Substitutions in an antibody Fv against a bacterial ferredoxin-type protein

The starting design is an antibody Fv modelled on a bacterial 4Fe-4S ferredoxin-type domain-containing protein. All structures and effects here come from computational prediction, and real binding may differ.

Target sequence: MPEVKISERFCKGCGLCVWACPKGVLEISLKANAAGIRPAVPKVDVECTACLNCAVICPDAAVEVYK

Starting Fv: VH: QVQLQETGGGLVQPGGSMKISCVTSGFTLSDYAMSWVRQSPGKGLEWVAEIGRKSLLSTTYYAPSVKGRFTVSRDDSQNMVYLQMNNLRAEDTGIYYCAQVENYPSGMKYWGQGTTVTVSS VL: DIVLTQTPLTLPVSPGQRATISCRASQSSMFAGFDLLNWYQQKPGQPPKLLVHAASKLASGVPARFSGSGSGTDFTLTIHPVEPEDFATYYCQQIEFGSSTFGGGTKLEIK

Structure prediction before any mutation:
Amino acid sequence: MPEVKISERFCKGCGLCVWACPKGVLEISLKANAAGIRPAVPKVDVECTACLNCAVICPDAAVEVYK
Amino acid sequence: QVQLQETGGGLVQPGGSMKISCVTSGFTLSDYAMSWVRQSPGKGLEWVAEIGRKSLLSTTYYAPSVKGRFTVSRDDSQNMVYLQMNNLRAEDTGIYYCAQVENYPSGMKYWGQGTTVTVSS
Amino acid sequence: DIVLTQTPLTLPVSPGQRATISCRASQSSMFAGFDLLNWYQQKPGQPPKLLVHAASKLASGVPARFSGSGSGTDFTLTIHPVEPEDFATYYCQQIEFGSSTFGGGTKLEIK
Repeated sequence: MPEVKISERFCKGCGLCVWACPKGVLEISLKANAAGIRPAVPKVDVECTACLNCAVICPDAAVEVYK
Repeated sequence: QVQLQETGGGLVQPGGSMKISCVTSGFTLSDYAMSWVRQSPGKGLEWVAEIGRKSLLSTTYYAPSVKGRFTVSRDDSQNMVYLQMNNLRAEDTGIYYCAQVENYPSGMKYWGQGTTVTVSS
Repeated sequence: DIVLTQTPLTLPVSPGQRATISCRASQSSMFAGFDLLNWYQQKPGQPPKLLVHAASKLASGVPARFSGSGSGTDFTLTIHPVEPEDFATYYCQQIEFGSSTFGGGTKLEIK
């Protein structure tokens, strides 16, 4: 089952991966982390299709897709 | 069935203000970005403003021609999208449409019938 | 600031013929491989109707006689064969993250 993981270390919260996902798998977190960033996170009940748009568009290499 | 209906258009003096609304039904508003697009008589379509979906924290974006004068907002619990228009100019005259923006690839799939805003002395 | 230039401004065709409408962007998408160029049809007194999104993908319910193609800065909408209900104005739209631009329109007229 495809899975998307976001590195909180690298994510700057720009929202590009959320915007580029055709299935709505991702959202920007409502909670800022210790660095003051609201990172992208996967939603609980939305299934990824491994299209890779999120990984390709991320300028910070924060996104990994596992098939 | 998805429905969008714009309301609140009318005649306004240059320099004046007007707030127009988009009443939505048949979909979960918070899941979608919503755009305002206007069309003046004899001219083409002009994108005006957009408000992002909840997953993008409802972030707002504006065309350069309206930035600083217009404010887009949403009330997802009431199924409403708004456009507050201040310091109106004659070139703001036109039919204002609201449109539901798909998730990527971001086509504007559903449109309202439009409301006419006329800025004239 | 992206400008979309559509040609021709007016395209006279007869039913049964091929219509080809061009849209040229002043610059390509800032994200390689993400050509978000859409096409819309608009008839008088009606809002626009989405025909094509992502340059070449037909929207749901759109007849196969419509097709979109192109990448980068040069895009084309083709209608073949033209049917009587296809006489309308056509707009291209380029979408970027945080902005959108429409072309000036092409009026498809009966010849």

H: and L: mark the binder's heavy and light chains, each numbered sequentially, and unprefixed residues belong to the target.

The light chain covers a largely hydrophobic helical patch. In CDR-L1, L:F31 rests on L16 and I57, L:F34 on N53, V56 and I57, and L:L36 on W19. L:F97 in CDR-L3 meets G15, L16 and W19. In CDR-H2, H:R53 hydrogen-bonds to the V18 backbone, H:L56 covers G15, V18 and W19, and H:L57 lies against strand residue I28. H:S55 touches E27 and forms a backbone-to-backbone hydrogen bond with I28. From CDR-H3, H:Y104 reaches A20 and P22. This design is the first lead.

Round 1. H:Y104G weakens the modelled interaction. The tyrosine ring lies on A20 and P22, whereas glycine only grazes the stretch from W19 to P22. H:N103 settles on P22, H:P105 on W19 and L:F31 on A20, but L:F97 loses G15. Here the neighbours apparently cannot make up for the ring.

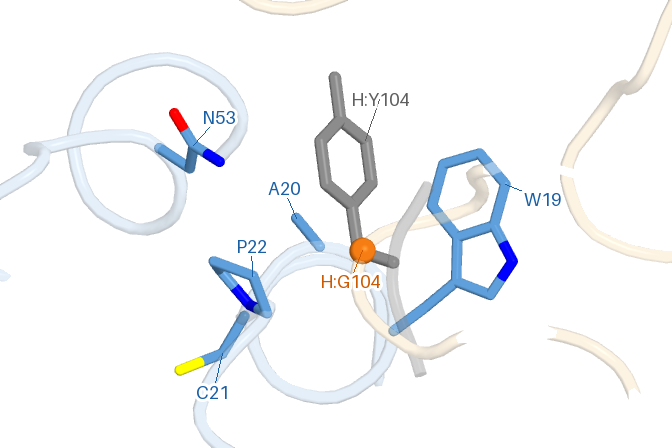
H:Y104G beside target W19, A20, C21, P22 and N53, with the old side chain gray, the new one orange and target residues blue. Dashes in these pictures mark polar contacts in a single prediction; a bond that most other predictions lack is treated as absent in the text.

Round 2. With L:E96W, the modelled interaction gets weaker. The CDR-L3 glutamate hardly reaches W19, while tryptophan lies against both W19 and I57, and L:F31 adds A20, N53 and V56. An indole seems well suited to this nonpolar surface, so the contacts leave the decline unexplained.

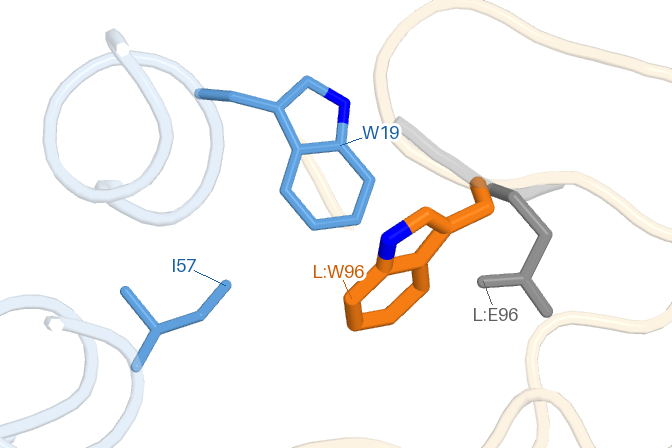
L:E96W with target W19 and I57.

Round 3. H:N103I+H:Y104G+L:F31L also gives a weaker modelled interaction. Isoleucine turns a glancing contact with P22 into proper packing, and H:P105 gains W19, but the tyrosine's hold on A20 and P22 is gone. L:L31 keeps I57 and trades L16 for A20. Removing the tyrosine may be the cost, as in round 1.

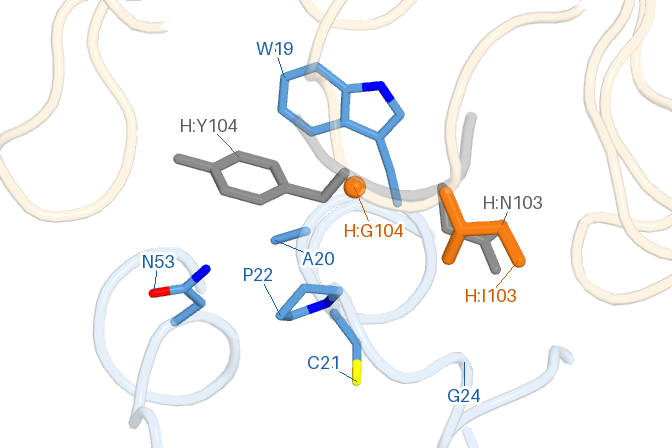
H:Y104G and H:N103I near target W19 through P22, G24 and N53.

Round 4. H:R53Y+H:L56W+H:L57I makes the modelled interaction much weaker. No reliable pose emerges. These CDR-H2 positions supply the lead's hydrogen bond to V18 and its packing on G15, V18, W19 and I28. New rings and a β-branched side chain may crowd the loop, though their effects cannot be separated.

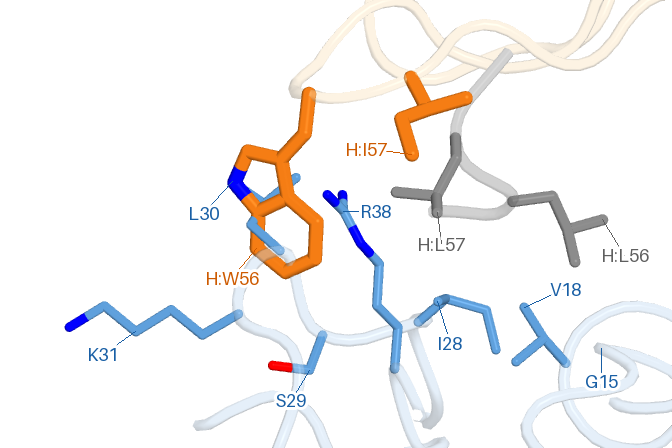
H:L56W and H:L57I overlaid on the lead's pose, near target G15, V18, I28, L30 and R38.

Round 5. The modelled interaction weakens sharply with H:S55R alone. The Fv can no longer be placed with confidence. Serine sits close enough to the target strand for its backbone to bond with I28. Arginine could in principle pair with E27, but it is probably too large here and brings positive charge near K43.

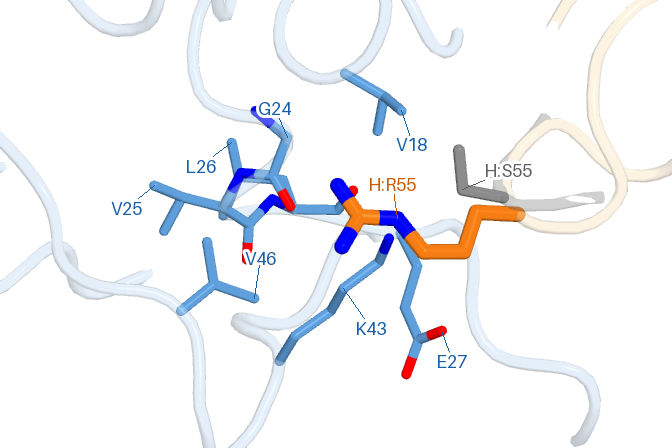
H:S55R overlaid on the lead's pose, with target V18, L26, E27 and K43.

Round 6. H:S55L+L:F31R+L:F97I leaves the modelled interaction far weaker. The binding mode becomes uncertain. Leucine puts nonpolar bulk beside E27, arginine brings charge to hydrophobic L16 and I57, and isoleucine replaces the ring covering G15, L16 and W19. Any of these could be responsible.

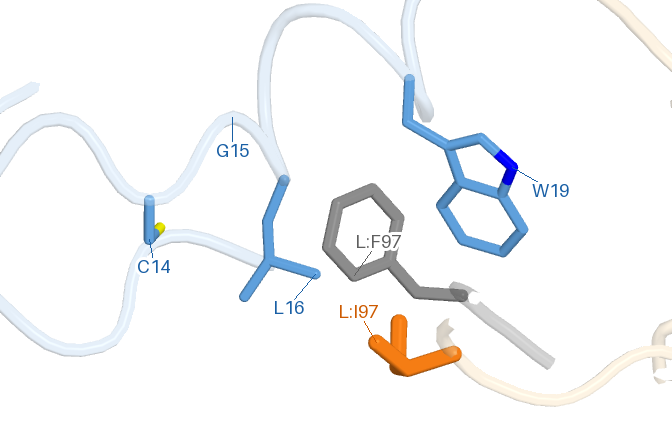
L:F97I overlaid on the lead's pose, with target C14, G15, L16 and W19.

Round 7. For H:S55Y+L:F31I+L:F97I, the modelled interaction is again much weaker. The pose is unresolved even though L:31 stays hydrophobic. This variant shares with round 6 a larger side chain at the strand contact and the loss of the L:F97 ring, making both plausible causes.

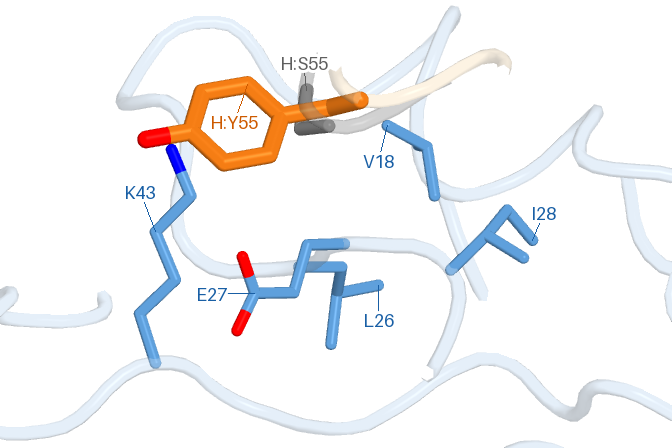
H:S55Y with target V18, L26, E27, I28 and K43.

Round 8. H:L57G+H:Y104F+L:E96Q weakens the modelled interaction. Glycine gives up the leucine's packing on I28 and merely brushes I28 and R38. Phenylalanine keeps A20 but exchanges P22 for W19, and glutamine stays as marginal as glutamate. L:F31 gains A20 and N53. The lost hydrophobic cover on I28 is a likely contributor, though it is not isolated.

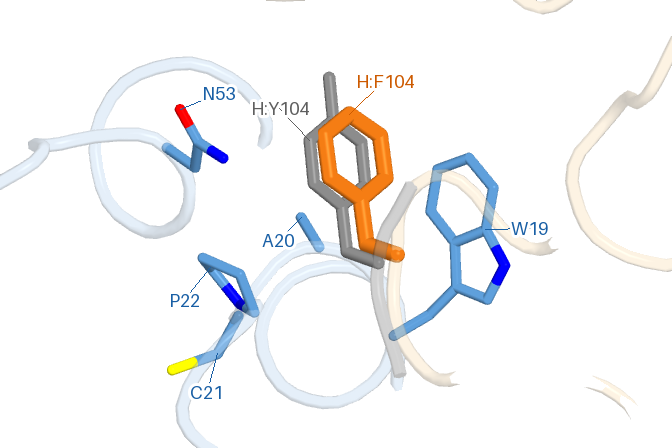
H:Y104F with target W19, A20, C21, P22 and N53.

Round 9. L:E96D leaves the modelled interaction essentially unchanged. Both acids only skim W19, so shortening the side chain removes little from the interface.

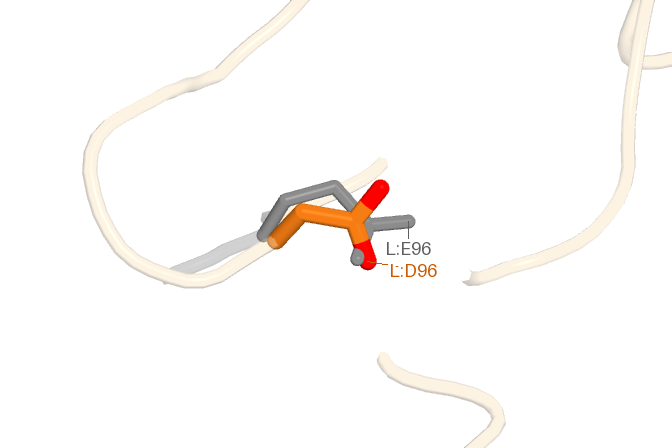
L:E96D, with no target residue near enough to draw.

Round 10. The modelled interaction also holds steady with L:E96G. Glycine has the same faint contact with W19, which suggests that neither the glutamate's charge nor its length contributes much.

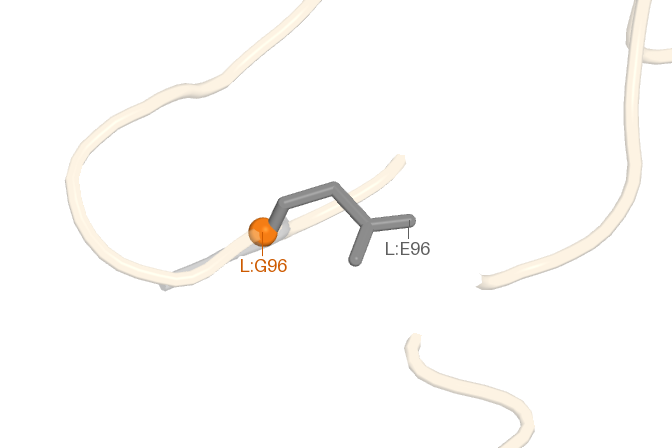
L:E96G, with no target residue within drawing range.

Round 11. H:S55D+L:F31L+L:K57T strengthens the modelled interaction, and all three carry forward in the new lead. Aspartate keeps the serine's E27 contact and backbone bond to I28, and adds a salt bridge to K43. L:L31 holds I57 and swaps L16 for W19, while H:Y104 gains N53 and L:I95 gains W19. Position L:57, in CDR-L2, makes no lasting contact before or after. A short acid reaching K43 is an attractive explanation, but no variant tests it alone.

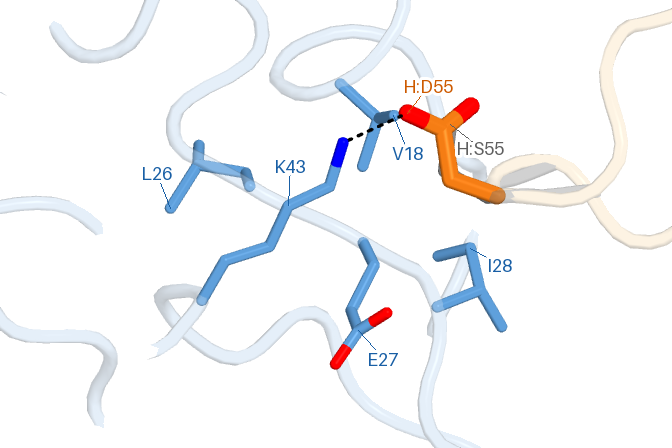
H:S55D with target V18, L26, E27, I28 and K43.

Round 12. On the current lead, H:Y104G weakens the modelled interaction. Packing on A20, P22 and N53 gives way to faint contact. H:P105 picks up W19 and L:L31 moves from W19 to A20, but L:F34 loses N53 and V56, and H:D55 comes close to the like-charged E27. The ring's removal seems to be felt across the interface.

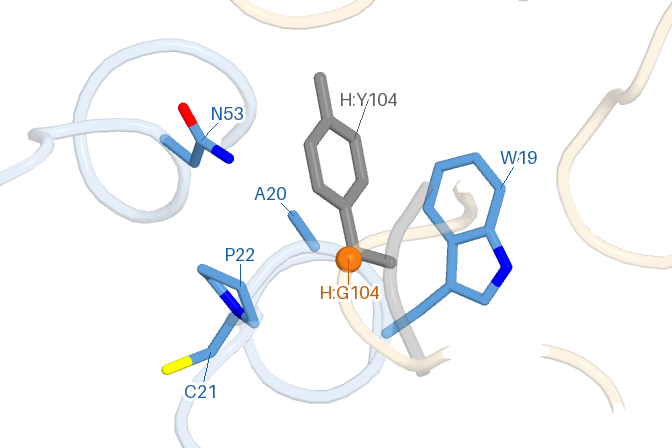
H:Y104G with target W19 through P22 and N53.

Round 13. With H:R53S+H:N103I+H:Y104G the modelled interaction gets stronger, and this variant becomes the current lead. Serine drops the hydrogen bond to V18, and glycine again gives up the ring's contacts. H:I103 packs against P22, which the asparagine only grazed, H:P105 gains W19, and H:L57 extends to L30. H:L56 and L:L31 lose W19, L:F34 loses N53, and H:D55 nears E27. The comparison with round 12 points to H:R53S, H:N103I or both, perhaps because they let the heavy-chain loops settle differently.

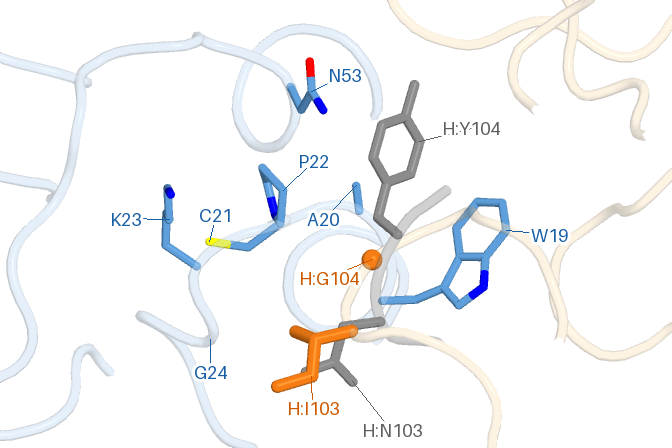
H:Y104G and H:N103I near target W19 through G24 and N53.

Round 14. H:L57I+H:G104S+L:F97N produces a far weaker modelled interaction. The prediction finds no dependable placement. Polar asparagine is a poor chemical match for the G15, L16 and W19 surface under L:F97. However, isoleucine also reshapes the contact with I28 and L30, and serine restricts CDR-H3 near P22, so the cause is unresolved.

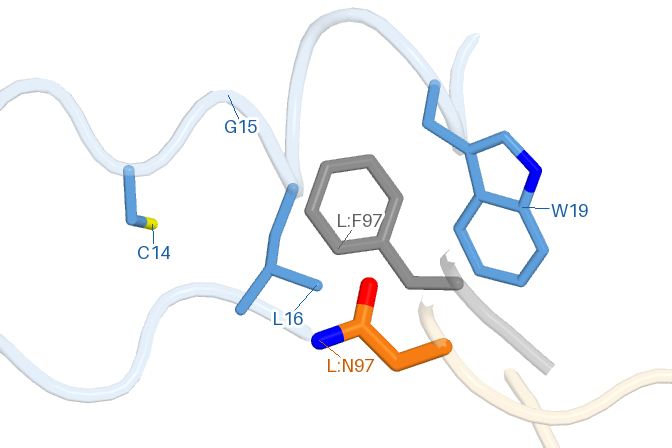
L:F97N overlaid on the lead's pose, with target C14, G15, L16 and W19.

Round 15. L:E96W strengthens the modelled interaction and joins the current lead. Tryptophan replaces a marginal glutamate and packs against W19 and I57, although H:I103 slips off P22. The same tryptophan contacts accompanied a decline in round 2, so the surroundings evidently matter. The smaller residues now at L:31 and H:104 may accommodate the indole better.

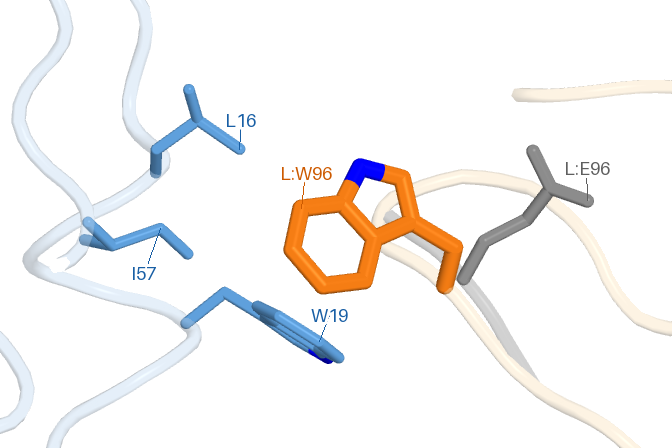
L:E96W with target L16, W19 and I57.

Round 16. The modelled interaction gets weaker with H:P105N. Proline in CDR-H3 rests on W19 and A20. Asparagine keeps W19 and hydrogen-bonds to it, and H:I103 regains P22, but the A20 packing is lost. The new bond probably does not repay the loss of a compact, nonpolar ring that stiffens the loop.

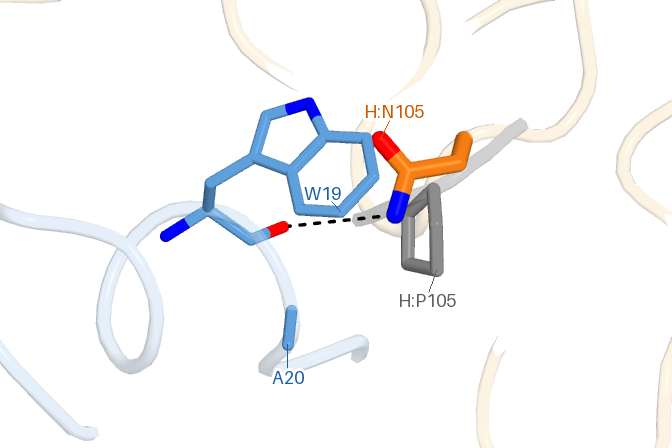
H:P105N with target W19 and A20.

Round 17. H:P105K greatly weakens the modelled interaction. Lysine makes no persistent contact with the target in place of the proline's packing on W19 and A20. A long, charged side chain appears even less suited to this nonpolar spot than asparagine.

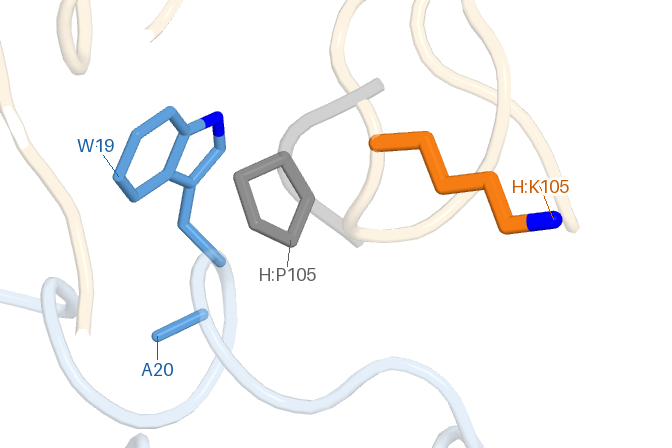
H:P105K with target W19 and A20.

Round 18. H:D55K+H:I103T+L:L31F makes the modelled interaction much weaker. No convincing pose remains. Lysine removes the salt bridge and sets positive charge near K43, echoing round 5. Threonine alters a position that barely reaches P22, and phenylalanine restores bulk at a position touching A20, N53 and I57. The charge reversal is the main suspect, without being isolated.

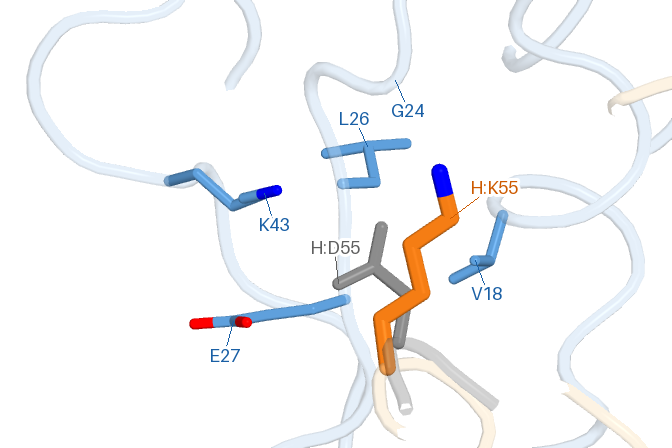
H:D55K with target V18, G24, L26, E27 and K43.

The best design is the lead from round 15, carrying H:R53S+H:S55D+H:N103I+H:Y104G+L:F31L+L:K57T+L:E96W. Its pose is confidently predicted, and its modelled interaction is far stronger than at the start.

Final Fv: VH: QVQLQETGGGLVQPGGSMKISCVTSGFTLSDYAMSWVRQSPGKGLEWVAEIGSKDLLSTTYYAPSVKGRFTVSRDDSQNMVYLQMNNLRAEDTGIYYCAQVEIGPSGMKYWGQGTTVTVSS VL: DIVLTQTPLTLPVSPGQRATISCRASQSSMLAGFDLLNWYQQKPGQPPKLLVHAASTLASGVPARFSGSGSGTDFTLTIHPVEPEDFATYYCQQIWFGSSTFGGGTKLEIK

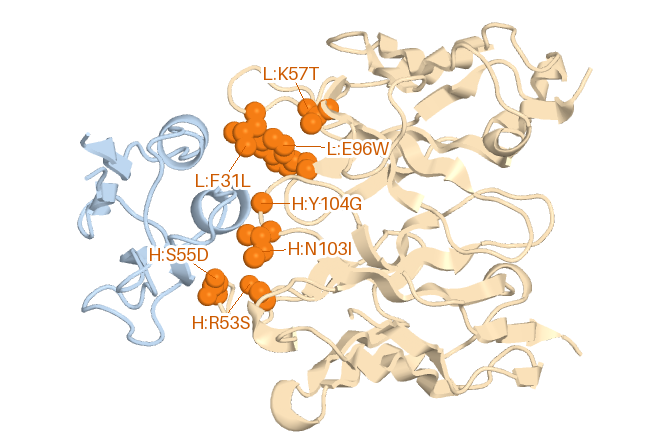
The final complex, with the target pale blue, the binder pale orange and side chains that differ from the start as orange spheres.

The predictions favor a hydrophobic enclosure around target W19, built from aromatic L:F97 and L:W96, aliphatic L:L36 and compact H:P105. L:F97 also covers G15 and L16, while L:L31 covers A20, N53 and I57. In CDR-H2 they favor leucines at H:56 and H:57, against G15 and V18 and against I28 and L30 respectively. H:55 suits a short acid that keeps the backbone bond to I28 and reaches K43, even with E27 nearby.

Some preferences are conditional. Glycine at H:104 is favored only together with H:R53S and H:N103I, and tryptophan at L:96 only on the remodelled lead. The predictions argue against large or positive side chains at H:55 and polar or charged ones at H:105. Replacing L:F97 or H:L57 also looks risky, although those substitutions appear only in combinations.